Substitutions in a minibinder for a bacterial ribosomal protein N-acetylase

The target is a bacterial acetyltransferase, a ribosomal protein N-acetylase, or possibly one domain of it: MKVLFQTERIICREFELNDLQFFADYRALPDVAKYQSWSEYCYQDALSLFEEMQRVPFGAVGHWFQLAITTKTDSKVEASQLLGDLAVHFIDDEQIEIGFTFAPDFQGQGFASEAVLGLLTYLFTQLKPHRVIATTDAENVPSWLLLERVGFRREAHFIENVFFKGAWGSEFQYAMLASEWRPCVG

The starting binder has 67 residues: RNYADHPAIELLKAFTSEDGKYYIEYARFKNAPMYIIFVPDIEEDILEIRFFKTLDELKEFADKLLQ

In silico complex, binder last:
């Protein structure tokens, strides 16, 4: 298990086999899948993704990686709780795209904001890309409100740019330059 | 390695705890009233990252960590 970073309440680490069932379970929930590329999600889909991530080291240009977000534990014998995941795509040496998905039971508690802030801190201080982007469905209000809260700037509104689950949808693209990285305001 | 390394932040202190268990860097944001602490654990390959609104809160966290 490789931990990238931890914050007040969470750990961001590489996925393990034991994560895959809960990961698949929350991805399959209709409210979670609503704005995502999948309609149904099963364990075999999670396993395929896990095996794909095992083929290259974290940071490989042109590849997506999912990172597990878990609770901290006070002891080595207590199991941590998987809360959700972060997605990281290394577009090139200077640009990274991110995403996030949290299980419904762990939404509305500040976990996603804490995880994204931790990820941005890790990226801009340790890997030092020039720019980080995030793209979300324009109807996904909780997601783009989070992006704005953590300091992303909306750069684009793509009107009916994606044919998605039987209809044309619109997207917002957000960005943060390294020079724009700053702490979350209260 | 220099963990608090970004133009938006100013390193205030870097030190190793007396027991050698913790290496700590903490910094302030140059243009905001916010502080950040990095606590790498090289043996476990874990990086603790925390934000505080005041330096006193940051130091209180560091003191508890070092107890």
């Amino acid at each position: 298990m490789k931990v990238l970073f931890q914050t007040e309440r969470i750990i961001c680490r590489e996925f393990e086999l034991n994560d895959l069932q809960f990961f698949a379970d929350y991805r399959a929930l209709p409210d979670v899948a609503k704005y995502q590329s999948w309609s149904e999600y099963c364990y075999q889909d999670a396993l395929s993704l896990f095996e794909e991530m095992q083929r290259v080291p974290f940071g490989a240009v042109g590849h997506w990686f999912q990172l597990a977000i878990t609770t901290k534990t006070d002891s080595k014998v207590e199991a941590s709780q998987l809360l959700g995941d972060l997605a990281v795509h290394f577009i090139d040496d200077e640009q990274i795209e991110i995403g996030f998905t949290f299980a419904p039971d762990f939404q509305g508690q500040g976990f996603a904001s804490e995880a994204v802030l931790g990820l941005l801190t890790y990226l801009f201080t340790q890997l030092k890309p020039h720019r980080v982007i995030a793209t979300t469905d324009a109807e996904n209000v909780p997601s783009w409100l989070l992006l704005e809260r953590v300091g992303f700037r909306r750069e684009a509104h793509f009107i009916e740019n994606v044919f998605f689950k039987g209809a044309w949808g619109s997207e917002f693209q957000y960005a943060m330059l390294a020079s724009e990285w700053r702490p979350c305001v209260g | 390695r220099n963990y608090a390394d970004h133009p938006a932040i100013e390193l205030l202190k870097a030190f190793t705890s007396e027991d050698g268990k913790y290496y700590i860097e903490y910094a302030r944001f140059k243009n905001a009233p916010m502080y950040i602490i990095f606590v790498p654990d090289i043996e476990e390959d874990i990086l603790e990252i925390r934000f505080f609104k005041t330096l006193d809160e940051l130091k209180e966290f560091a003191d508890k960590l070092l107890q």

The binder's fourth strand pairs with the target's backbone at Gln6. Its third strand meets the target helix carrying Thr121 and Thr125, and its opening loop reaches target Gln126 and Lys128. Binder His6, Ile9 and Phe29 gather around target Trp181.

Every structure and binding outcome here is a computational prediction, not a measurement. Each trial alters the parent sequence, meaning the best binder so far.

Trial 1 makes the substitution p.Asp5Lys, and predicted binding goes down. In the binder's opening loop, Asp5 rests against target Lys128 and forms a salt bridge with it. The new lysine makes only a backbone hydrogen bond there. Trading an opposite charge for a like one probably explains the loss, and aspartate stays.

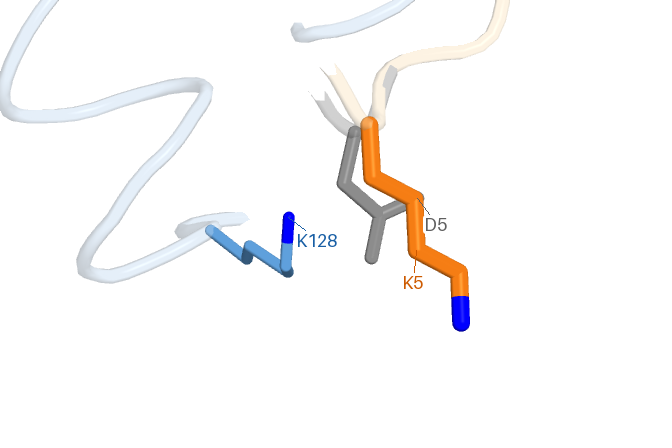
The p.Asp5Lys substitution beside target Lys128, with the old side chain gray, the new one orange and the target blue. Here and below, any dashes link polar atoms that lie close in one sampled model; the text counts only contacts that most of the models share.

In trial 2, the p.Phe29Ile/p.Leu47Phe variant loses heavily to the parent sequence on predicted affinity. On binder strand two, Phe29 covers target Trp181, Arg182 and Pro183, whereas the smaller isoleucine reaches only Pro183. On strand four, position 47 keeps its backbone pairing and its contact with target Gln126, but exchanges target Phe5 for Tyr122. Binder Met34 gains target Val185. Either substitution could be responsible, and neither is kept.

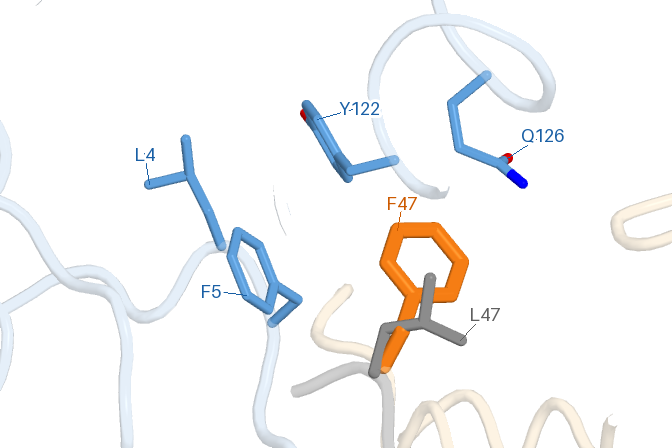
The p.Leu47Phe substitution among target Leu4, Phe5, Tyr122 and Gln126.

In trial 3, the computed affinity of p.Arg1Glu/p.Ile36Glu comes out far behind that of the parent sequence, and no reliable complex emerges. Binder Arg1, at the chain's tip, normally hydrogen-bonds to target Gln126, while Ile36, on strand three, grazes target Thr121 and Trp181. Shielding a glutamate from water there could be costly, though its effect cannot be separated from the loss of arginine.

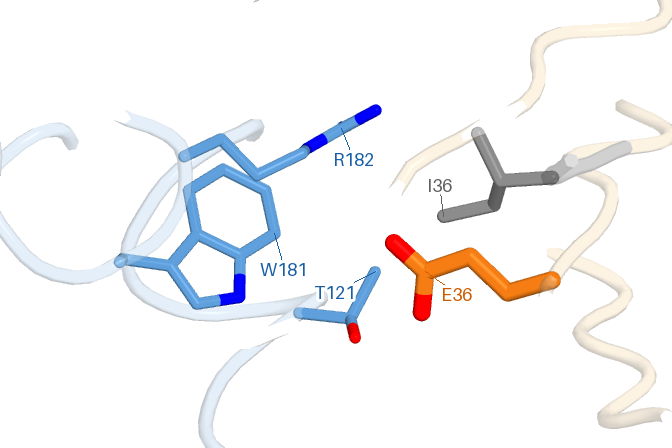
The p.Ile36Glu substitution with target Thr121, Trp181 and Arg182.

Trial 4 tests p.Ile36Leu, whose modelled affinity is lower than the parent sequence's. Leucine still brushes target Trp181 but no longer reaches Thr121. These side chains match in size and are both hydrophobic, so shape may matter: isoleucine branches close to the backbone, which generally suits a strand. Isoleucine stays.

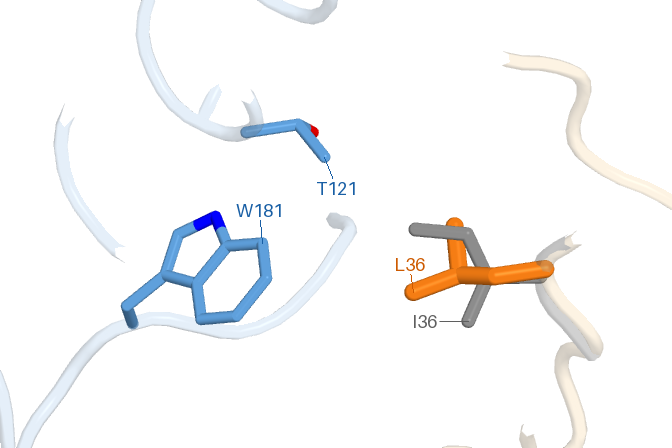
The p.Ile36Leu substitution near target Thr121 and Trp181.

Trial 5 combines p.Tyr3Phe/p.Asp5Lys/p.His6Phe/p.Met34Trp, and predicted binding falls. In the parent's opening loop, Tyr3 bonds through its backbone to target Gln126, Asp5 pairs with target Lys128, and His6 lies against target Phe124 and Trp181 while bonding to the Ala178 backbone. Binder Met34, on strand three, touches target Pro183. None of the replacements holds a steady contact, and the binder shifts, bringing its Tyr35 and Ile37 onto target Thr121. Phenylalanine cannot supply histidine's side-chain hydrogen bonding, but that is only one possible cause. The set is dropped.

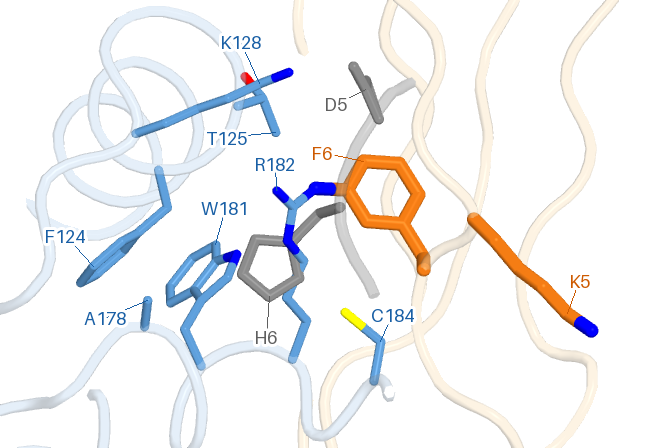
The p.His6Phe/p.Asp5Lys substitutions with target residues including Phe124, Lys128, Ala178 and Trp181.

Against the parent sequence, trial 6's p.Asp5Ser/p.Ile36Val/p.Asp45Leu/p.Leu47Ala variant loses badly on expected affinity. It cannot be placed with confidence, so only the old contacts offer clues. Serine lacks the charge that pairs with target Lys128, valine shortens the side chain near target Thr121, and alanine removes most of the one touching target Phe5 and Gln126. Binder Asp45, on strand four, only skims target Lys2 and Val3. Several losses may add up.

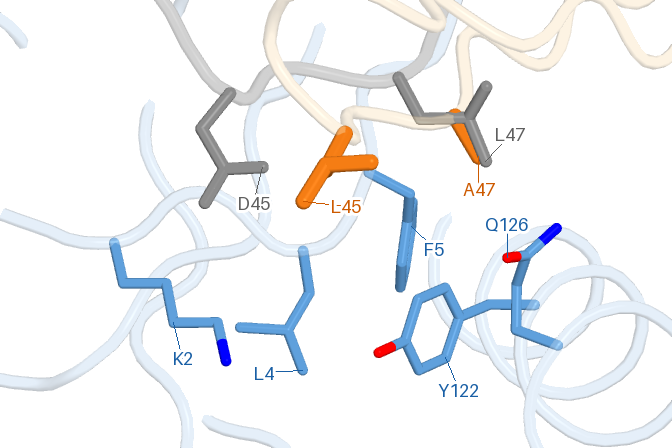
The p.Leu47Ala/p.Asp45Leu substitutions with target Lys2, Leu4, Phe5, Tyr122 and Gln126.

In trial 7, the predicted affinity of p.Ala8Asn comes out ahead of the parent sequence's. Alanine in this binder loop scarcely reaches target Trp181, whereas asparagine hydrogen-bonds to the target backbone at Ser179 and Trp181. Binder Asn31 and Ala32 also settle against target Arg182. A short amide can both donate and accept hydrogen bonds, which plausibly suits this stretch of available backbone. The substitution is carried forward.

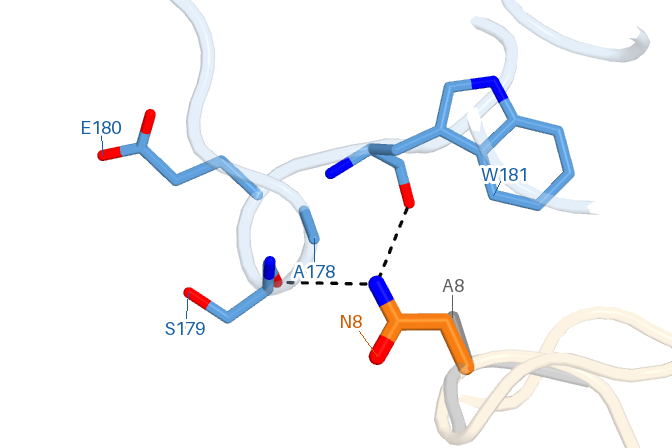
The p.Ala8Asn substitution beside target Ala178, Ser179, Glu180 and Trp181.

Trial 8 tests p.Arg1Leu/p.Ile36Lys, whose computed affinity is far lower than the parent sequence's, with no dependable binding arrangement. In this parent, Arg1 has no steady contact and Ile36 just brushes target Thr121. Together with trial 3, this suggests that position 36 tolerates neither charge, although both trials also replace Arg1.

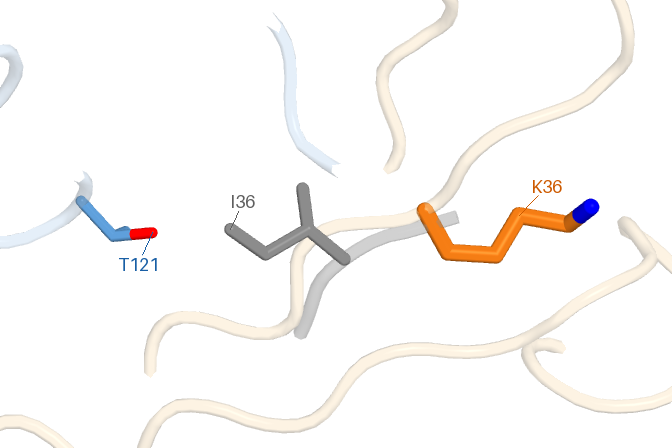
The p.Ile36Lys substitution near target Thr121.

Trial 9 makes p.Leu47Phe alone, and predicted binding drops sharply. The backbone bond to target Gln6 survives, and the ring touches target Phe5 and Tyr122 in addition to leucine's partner, Gln126. The contacts do not explain the loss, though the rigid ring may fit awkwardly. Leucine stays, and trial 2 cannot be blamed simply on losing binder Phe29.

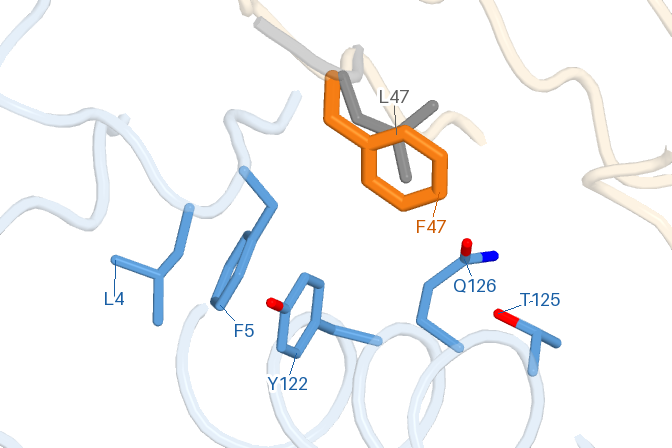
The p.Leu47Phe substitution with target Leu4, Phe5, Tyr122, Thr125 and Gln126.

Against the parent sequence, trial 10's p.Ile36Asn/p.Glu48Arg/p.Ile49Lys/p.Phe51Gly variant loses by a wide margin on modelled affinity, and its placement is uncertain. Besides making position 36 polar, it rewrites binder strand four. There, Glu48 bonds to target Gln6 and forms a salt bridge with Lys72, Ile49 nestles against target Phe5 and Thr121, and Phe51 meets target Pro183. Charge reversal and lost hydrophobic surface could both contribute.

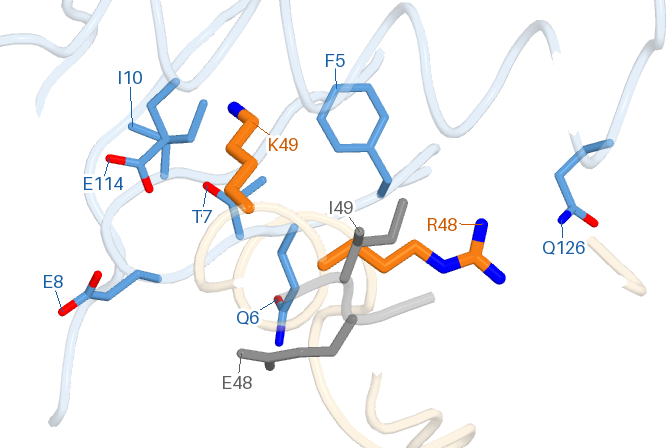
The p.Ile49Lys/p.Glu48Arg substitutions, overlaid on the earlier design's pose, with target residues including Phe5, Gln6, Thr7 and Glu8.

In trial 11, the expected affinity of p.Pro7Glu/p.Ile9Leu comes out ahead of the parent sequence's. Binder Pro7, in the loop, has no steady partner, but glutamate lies against target Ser179. On strand one, leucine rests on target Trp181, which isoleucine only grazes in this parent. Closer coverage of that region probably helps, though the credit cannot be divided. Both are carried forward.

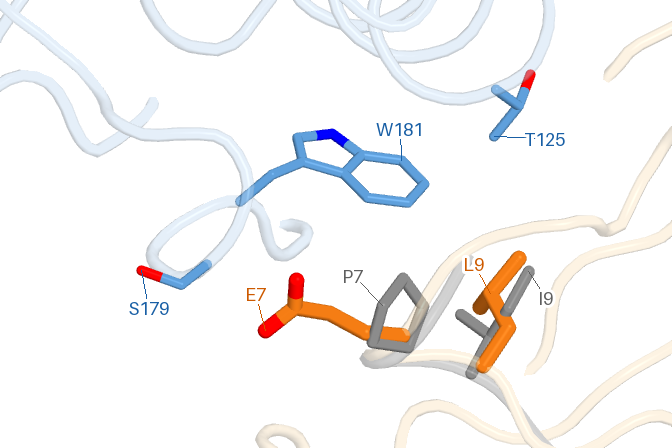
The p.Ile9Leu/p.Pro7Glu substitutions with target Thr125, Ser179 and Trp181.

Trial 12 tests p.Asn8Ile, whose predicted affinity is far lower than the parent sequence's. Isoleucine loses the bonds to the target backbone at Ser179 and Trp181 and finds no lasting contact. The binder moves: its Tyr3 and Asp5 release target Gln126 and Lys128, while its Glu25 pairs with target Arg182. Since the original alanine holds the pose without those bonds, isoleucine's branched bulk may be a further problem. Asparagine stays.

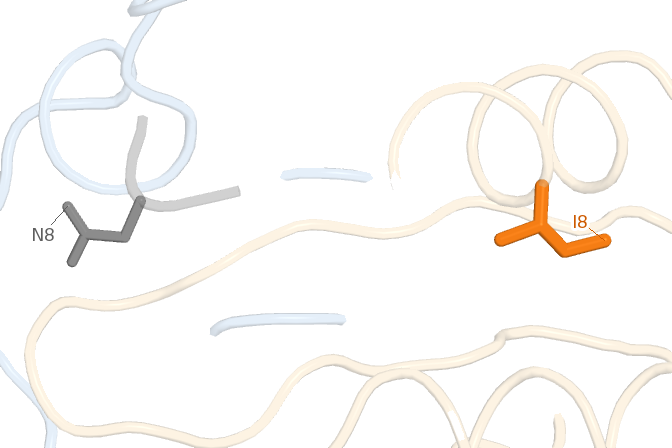
The p.Asn8Ile substitution, with the old binder overlaid on the new pose and no target residue close enough to draw.

Trial 13 combines p.Tyr3Phe/p.Asp5Asn/p.Pro40Phe/p.Asp41Asn, and predicted binding goes up. Binder Phe3 keeps the backbone bond to target Gln126. Binder Asn5 gives up the salt bridge, but still lies against target Lys128 and adds a backbone hydrogen bond to it, so a negative charge appears dispensable here. Positions 40 and 41, on strand three, have no steady target contact before or after, and binder Arg50 loses its contact with target Thr7 and its proximity to the like-charged Lys72. No single cause is isolated, and all four substitutions are carried forward.

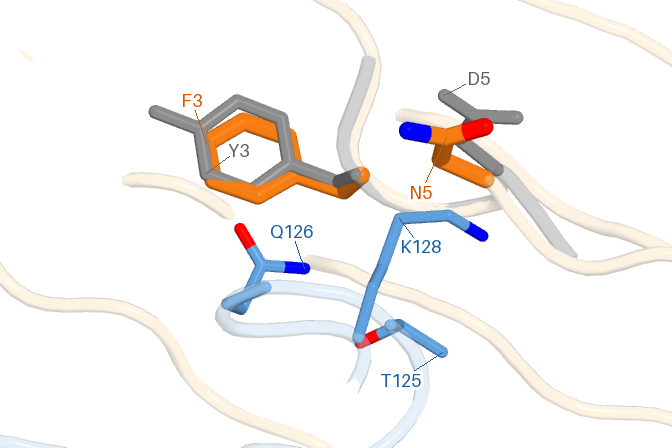
The p.Asp5Asn/p.Tyr3Phe substitutions beside target Thr125, Gln126 and Lys128.

Against the parent sequence, trial 14's p.Asn31Ser/p.Ile49Asn variant loses heavily on computed affinity. In a binder loop, Asn31 bonds to the target backbone at Trp181 and leans on Arg182, whereas serine merely grazes Arg182. Binder Asn49 retains the strand pairing and target Thr121, but loses Phe5, whose ring generally prefers a hydrophobic neighbour. Either loss could matter, and the pair is dropped.

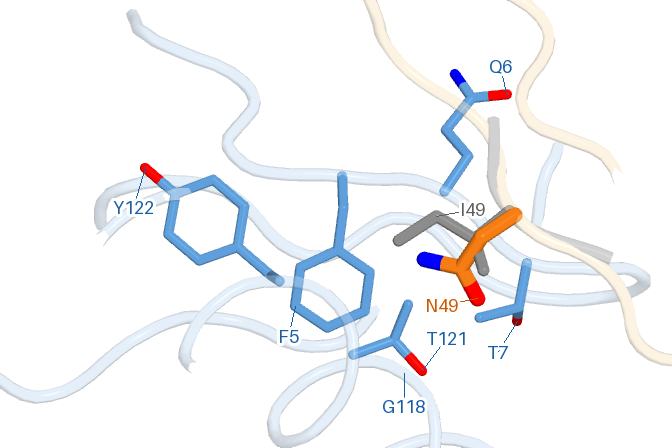
The p.Ile49Asn substitution with target residues including Phe5, Gln6, Thr121 and Tyr122.

In trial 15, the predicted affinity of p.Asn5Leu/p.Arg50Ser comes out far behind the parent sequence's. Leucine keeps the backbone bond to target Lys128 but no longer rests against it. On strand four, serine loses arginine's contact with target Glu8, along with a positive charge that may complement it. Their separate effects are unknown, and neither is kept.

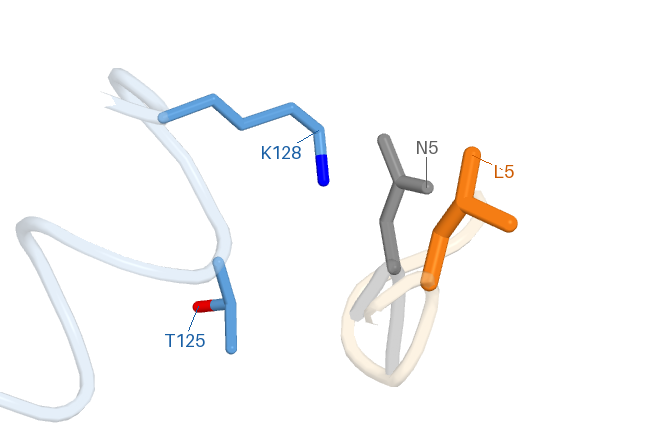
The p.Asn5Leu substitution near target Thr125 and Lys128.

The best design combines the substitutions of trials 7, 11 and 13, and is predicted to bind far better than the starting binder: RNFANHENLELLKAFTSEDGKYYIEYARFKNAPMYIIFVFNIEEDILEIRFFKTLDELKEFADKLLQ

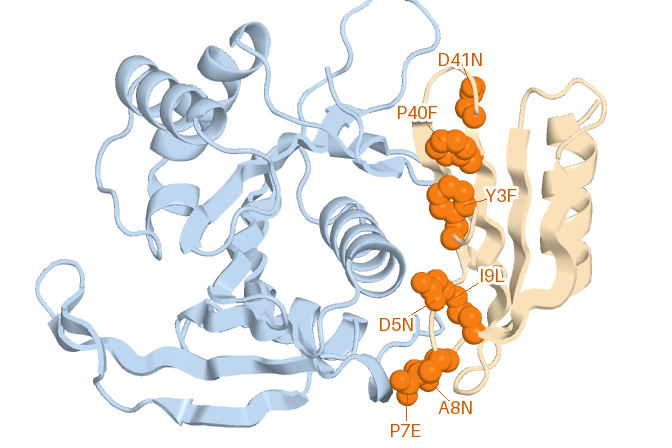
The final complex, with the target pale blue, the binder pale orange and side chains that differ from the start shown as orange spheres.

The predictions favor a binder whose fourth strand pairs with target Gln6, with leucine at 47 and probably a hydrophobic side chain such as isoleucine at 49, facing target Phe5. Binder Glu48 and Arg50 complement target Lys72 and Glu8, although neither is tested alone. Around target Trp181, the clearest preference is asparagine at binder position 8, bonding to the target backbone. Grouped substitutions also support polar His6, Glu7 and Asn31 and hydrophobic Leu9 on the binder, with its Phe29 covering the same region. Isoleucine suits position 36 despite its light contact, and aspartate or asparagine suits position 5, beside target Lys128.

On the binder, the predictions argue against lysine at 5, isoleucine at 8, leucine at 36 and phenylalanine at 47. Less directly, they also discourage charged or polar side chains at 36 and 49.